# Nanobody contacts on an SRPBCC family protein

A patch of leucine and isoleucine bordered by charged side chains poses a chemical problem: a binder must cover the oily surface without stranding polar groups away from water. The site studied here, on an SRPBCC family protein from Proteinivoraceae, was of this kind. All structures and binding changes came from a computational model of the interface, and none was measured.

Target sequence: MPFVETDIIIKGDINEIYPIVKDMESYPKFMDSVKSIKVIERGENSTLTQWKTELKGKPFNWVEKDVFYDEDYKITYELTSGDLKKFEGQWTLTENPEGVKVHLTVDFEFGVPMIASLLNPIAKLIIKQNLDSMLTGIKGEVEK

Starting nanobody: EVQLVESGGGLVQAGGSLRLSCVASGISIKGHALAWYRQPPGNERDWVATILNKDTEYADSVKGRFTVSRDNAKNTLYLQMNSLEPEDTATYYCWDVDVDIWGQGTLVTVSS

Numbering runs sequentially along each chain and follows no antibody scheme. The site comprised a helical stretch from target Leu118 to Asp132, along with Lys56 in a loop and Lys58 in a strand. Mutations were made in the nanobody's binding loops (CDRs), and each trial was built on and compared with the running best.

## CDR3 and the Lys56 loop

Trial 1 made D98S in CDR3, and the predicted consequence was a large loss of binding. Binder Asp98 had rested against target Lys56 and formed a salt bridge with it. Serine is shorter and uncharged, so losing that pairing was a likely cause, although the variant could not be placed reliably on the target.

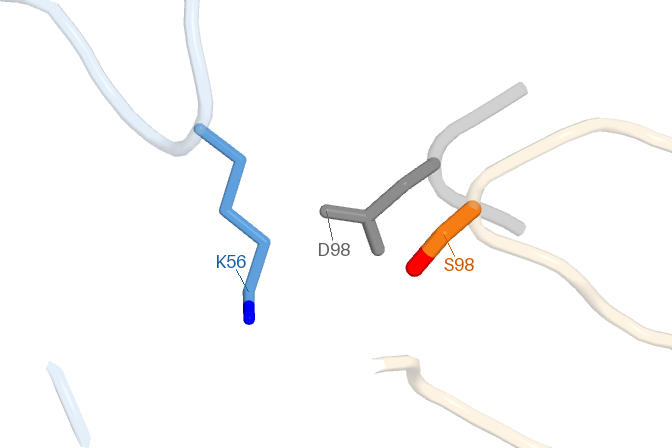
D98S near target Lys56, with the old side chain in gray, the new one in orange and target residues in blue. Throughout, dashed lines are the polar contacts of just the one model drawn; the text goes by what most predictions agree on, which may be fewer bonds.

Trial 2 combined D55N in CDR2 with D98G, a pair predicted to hinder binding severely. Binder Asp55 had sat near the like charge of target Asp132, which asparagine should relieve, but glycine removed the acid that paired with Lys56. No dependable complex emerged, and the two effects could not be separated.

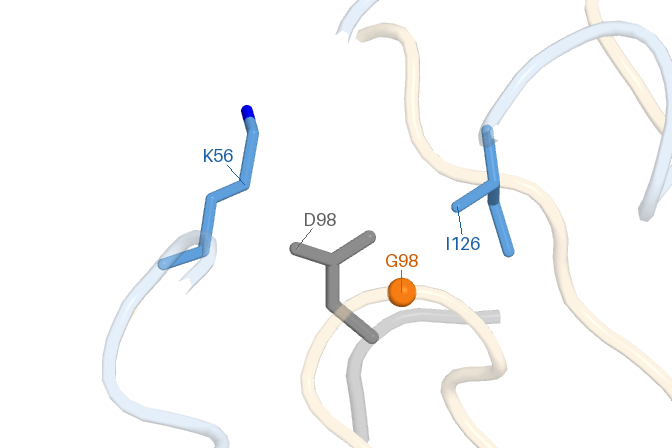
D98G with target Lys56 and Ile126.

## CDR2 along the helix

In trial 3, the I51M and L52D variant was predicted to bind less tightly than the running best. Binder Ile51 had only grazed target Leu125, whereas Leu52 had lain against Leu125, Ile126 and Gln129. A charge on that largely oily surface was a plausible cost, but the pose was uncertain and methionine may have contributed.

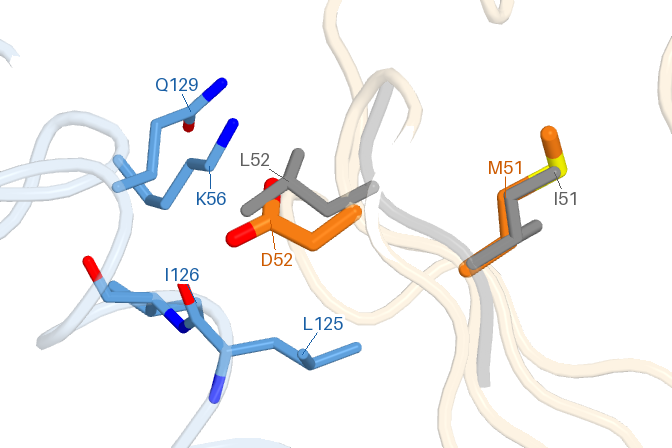
L52D and I51M, laid onto the earlier design's pose, with target Lys56, Leu125, Ile126 and Gln129.

Trial 4 tested L52N alone, which the model indicated would badly compromise binding. No trustworthy pose was found. Asparagine is near leucine in size but polar, which suggested that target Leu125 and Ile126 needed a nonpolar partner here.

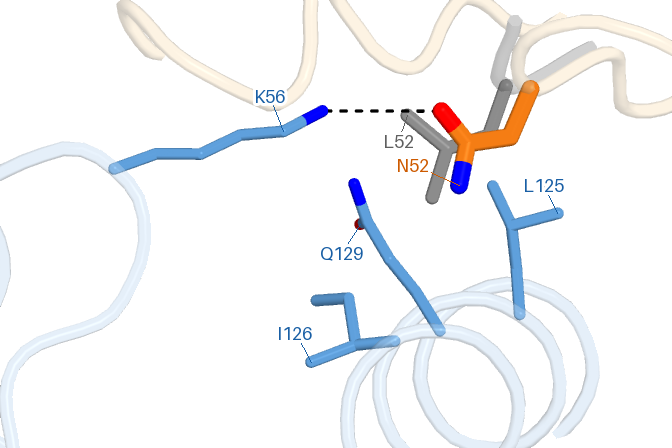
L52N with target Leu125, Ile126 and Gln129.

Modeling of trial 5 suggested that, upon D55Y, the binder gained affinity. In place of an acid near target Asp132, tyrosine lay along Leu125, Lys128, Gln129 and Asp132 and hydrogen-bonded to Asp132. Binder Asn53 also gained a hydrogen bond to target Gln129. The mutation apparently exchanged repulsion for packing and polar pairing, and this variant became the running best.

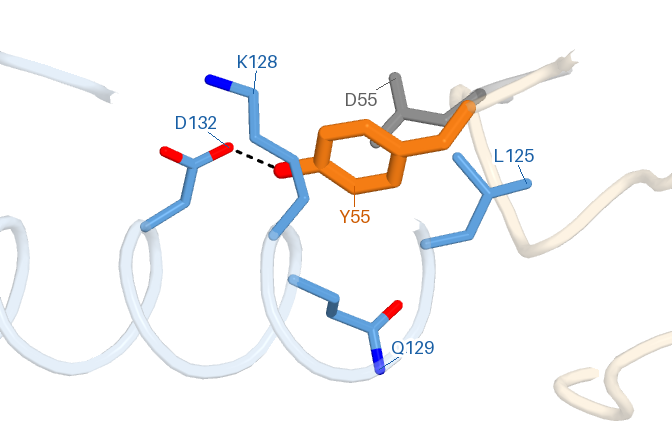
D55Y with target Leu125, Lys128, Gln129 and Asp132.

## The lysine edge and the helical face

Trial 6 introduced D98N, with a large loss in predicted complex formation. The model could not settle on a pose. Asparagine keeps nearly the shape of aspartate without its charge, making this the clearest sign that the salt bridge to target Lys56 mattered.

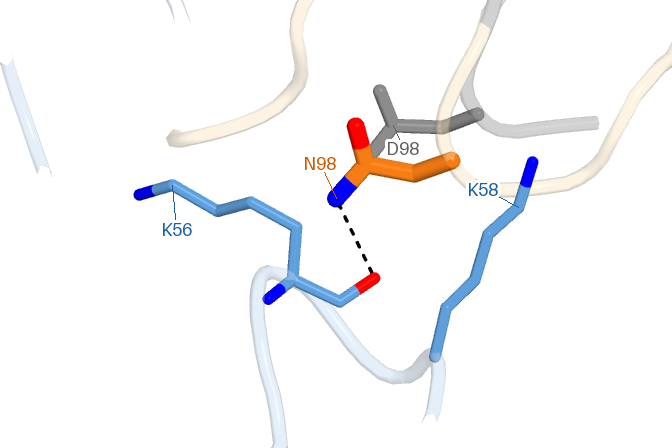
D98N with target Lys56 and Lys58.

In trial 7, Y55F together with D98T was predicted to hinder binding greatly. Phenylalanine lacked the hydroxyl for bonding to target Asp132, and threonine lacked the charge for Lys56. The pose was unreliable, and since other neutral residues at binder position 98 had fared as poorly, the hydroxyl's own worth remained unknown.

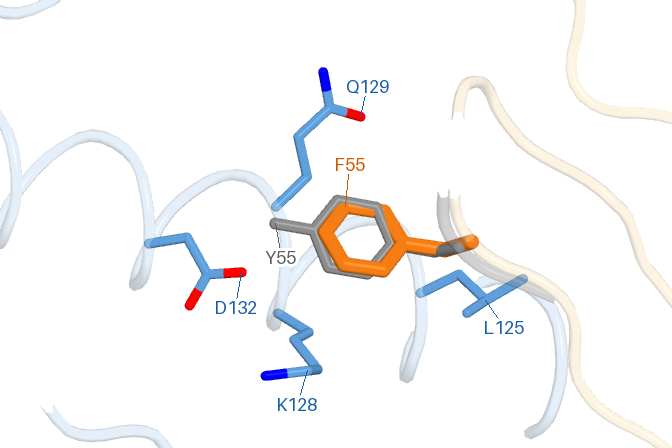
Y55F with target Leu125, Lys128, Gln129 and Asp132.

The T50N variant of trial 8 was expected to bind less tightly than the running best. Like threonine, this CDR2 asparagine touched target Ile122 and Leu125, and it added a hydrogen bond to the Pro121 backbone. Binder Tyr37 gained packing against target Leu118, and Asp98 a backbone hydrogen bond to Lys58, but binder Trp95 lost touch with Ile122. That loss, or the burial of a more polar group, may have outweighed the additions.

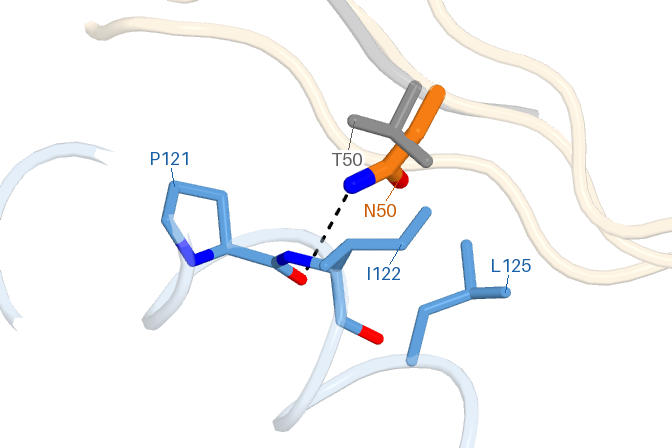
T50N with target Pro121, Ile122 and Leu125.

Trial 9 made E57I in CDR2, which would probably compromise binding severely, according to the model. Binder Glu57 had leaned on target Leu125, a seemingly natural partner for isoleucine, yet no credible pose was obtained. The old contact did not explain this, though the acid may have suited the nearby helix lysines.

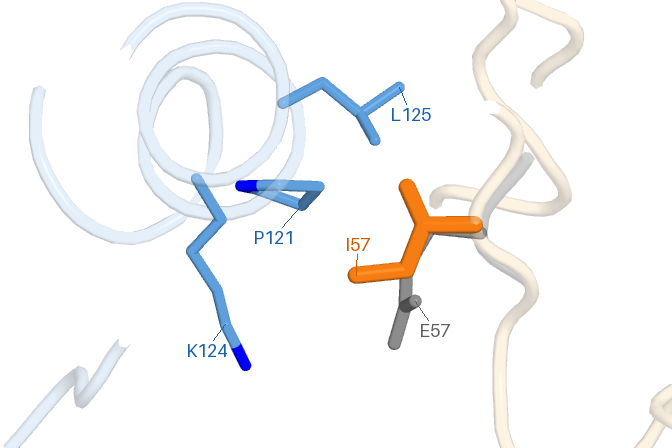
E57I with target Pro121, Lys124 and Leu125.

## CDR1 and CDR2 around Ile122 and Leu125

With A33Q in CDR1, trial 10, the binder gained predicted affinity. Alanine had scarcely reached target Lys56, while glutamine extended to Ile122, resting against it and hydrogen-bonding to its backbone. The longer side chain seemed to supply both carbon for packing and an amide with a partner. This variant became the running best.

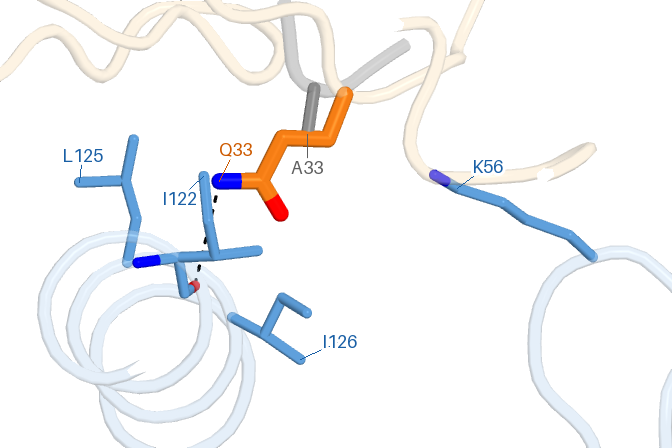
A33Q with target Lys56, Ile122, Leu125 and Ile126.

Trial 11 made K54R in CDR2, with essentially no difference in predicted binding. Neither lysine nor arginine kept a lasting contact with the target, and the charge was unchanged. The running best kept Lys54.

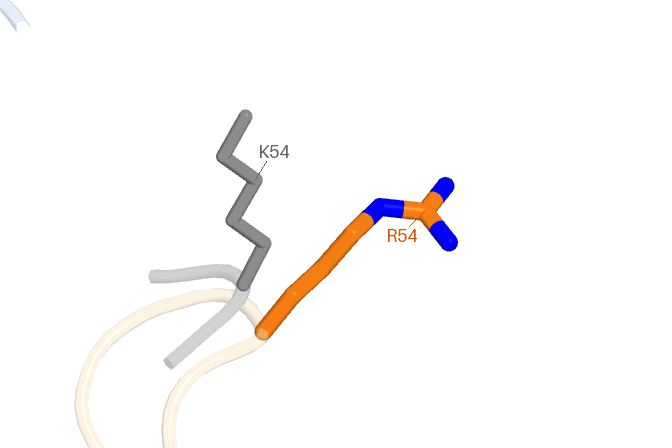
K54R, with no target residue close enough to be drawn.

Trial 12 paired G31D in CDR1 with E57D, and together they were predicted to help binding. Binder Asp31 kept glycine's backbone hydrogen bond to target Lys56, Asp57 still met Leu125, and binder Thr50 lost contact with Ile122. These contacts offered no clear explanation. Added negative charge near Lys56 may have helped, but neither mutation was tested alone. Both entered the running best.

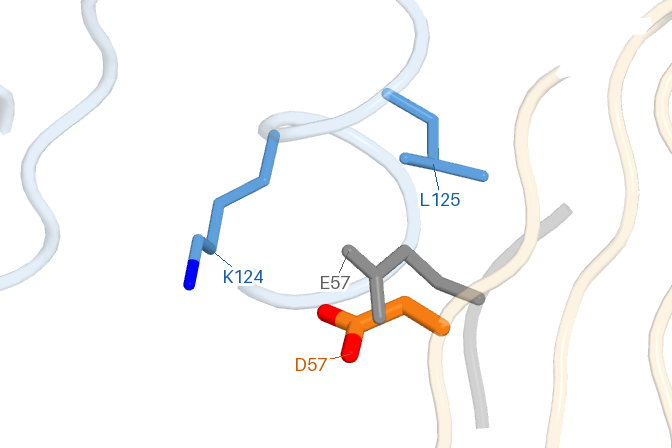
E57D with target Lys124 and Leu125.

In trial 13, the A35F variant was predicted to bind far less tightly than the running best. The small CDR1 alanine had just brushed target Ile122, and phenylalanine found no stable contact. Binder Trp95 lost its packing on target Leu119, and Asp98 its backbone hydrogen bond to Lys58. The ring probably lacked room and shifted the interface.

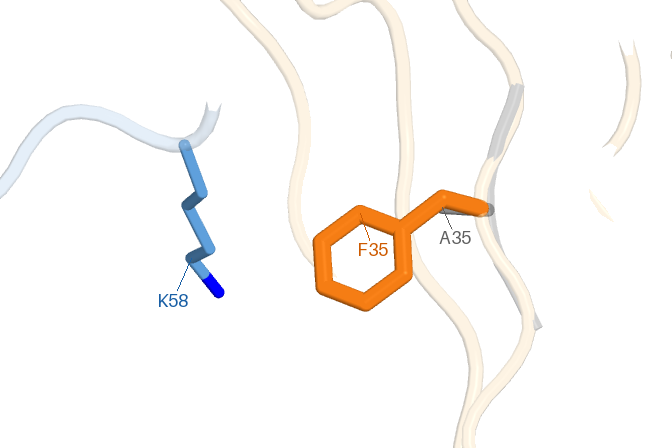
A35F with target Lys58, the old binder laid onto the new pose.

Trial 14 introduced D57W, which the model expected to compromise binding heavily. Aspartate had touched target Leu125, while the tryptophan variant had no convincing pose. As with isoleucine earlier, a hydrophobic residue had replaced an acid, suggesting that charge or polarity counted for more here than oily surface.

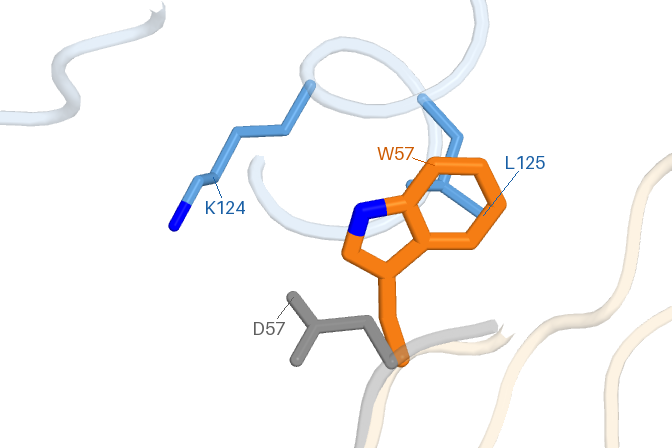
D57W, laid onto the earlier design's pose, with target Lys124 and Leu125.

Modeling of trial 15 suggested that, upon I51L and Y55H, the binder lost much of its affinity. Leu51 gave up isoleucine's faint contact with target Leu125. His55 kept only Leu125, losing Lys128, Gln129 and the bond to Asp132. Binder Leu52 also left target Ile126, and Asn53 no longer bonded to Gln129. Histidine's shorter reach was a plausible cause, though I51L could also have moved the loop.

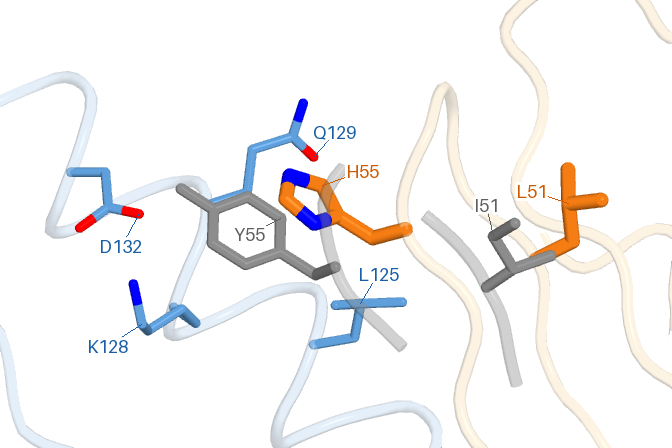
Y55H and I51L with target Leu125, Lys128, Gln129 and Asp132.

Trial 16 combined H32D in CDR1 with D57E, giving a loss in predicted binding. Binder residue 32 remained only marginally in contact with target Lys56, residue 57 stayed on Leu125, and Thr50 regained Ile122. The contacts did not account for the loss. It was consistent with a preference for Asp57, but H32D could equally have been responsible.

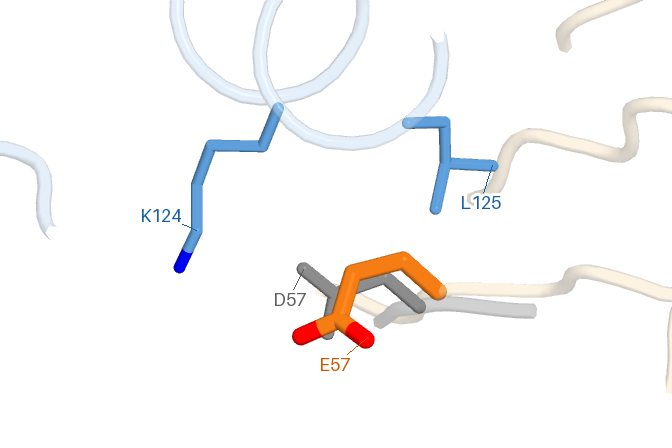
D57E with target Lys124 and Leu125.

In trial 17, Q33W with Y55V was predicted to hinder binding sharply. Binder Gln33 had bonded to the target Ile122 backbone and nestled against Ile122 and Ile126, while Tyr55 had spanned Leu125 to Asp132. Tryptophan may have been too bulky and valine too short, but the pose was unresolved and neither mutation could be singled out.

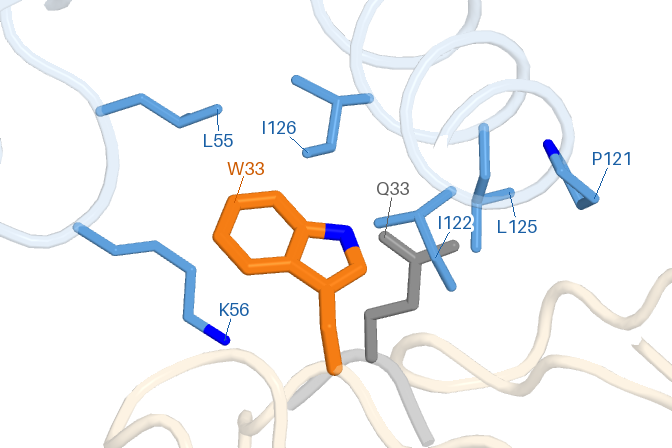
Q33W with target Lys56, Pro121, Ile122, Leu125 and Ile126.

The H32Y and T50E variant of trial 18 was expected to bind less tightly than the running best. Binder Tyr32, like histidine, hardly met target Lys56. Glu50 extended threonine's contact with Leu125 to include Pro121 and Ile122. Placing a charge against these nonpolar residues may have been costly, although H32Y was not excluded as a cause.

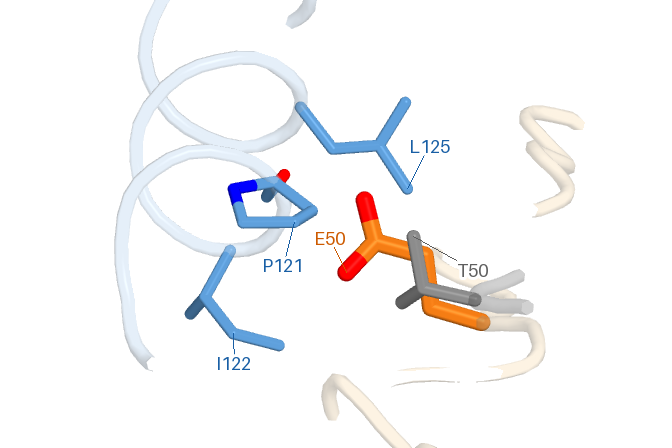
T50E with target Pro121, Ile122 and Leu125.

## The whole interface

The overall best was the design from trial 12, carrying G31D, A33Q, D55Y and E57D. It had a confidently modeled interface and was predicted to bind far better than the starting nanobody.

Final sequence: EVQLVESGGGLVQAGGSLRLSCVASGISIKDHQLAWYRQPPGNERDWVATILNKYTDYADSVKGRFTVSRDNAKNTLYLQMNSLEPEDTATYYCWDVDVDIWGQGTLVTVSS

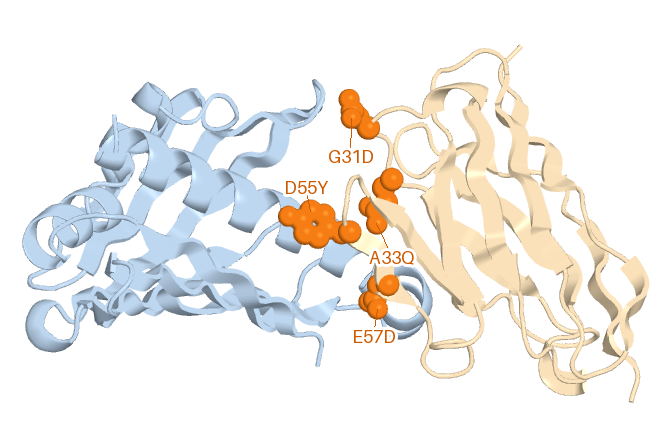
The final complex, with the target in pale blue, the binder in pale orange and side chains that differ from the start as orange spheres.

The predictions favored nonpolar cover for the helix, with binder Leu52 on target Leu125 and Ile126. Binder Trp47, Trp95 and Val97 covered target Pro121, Leu119 and Ile122, and Tyr37 bonded to the Leu118 backbone, though these binder positions were never varied.

Around that core, the model favored well-partnered polar groups on the binder: Asp98 for the salt bridge to target Lys56, Tyr55 to reach along the helix to Asp132, and Gln33 for the Ile122 backbone. Position 57 appeared to need an acid, and Asp31 and Asp57 were supported only as a pair.

The changes to avoid, on these predictions, were neutralizing binder position 98, making 52 polar, putting hydrophobic residues at 57, adding bulk at 35, and replacing Thr50 with a larger, more polar side chain. Extra contacts alone did not ensure better predicted binding.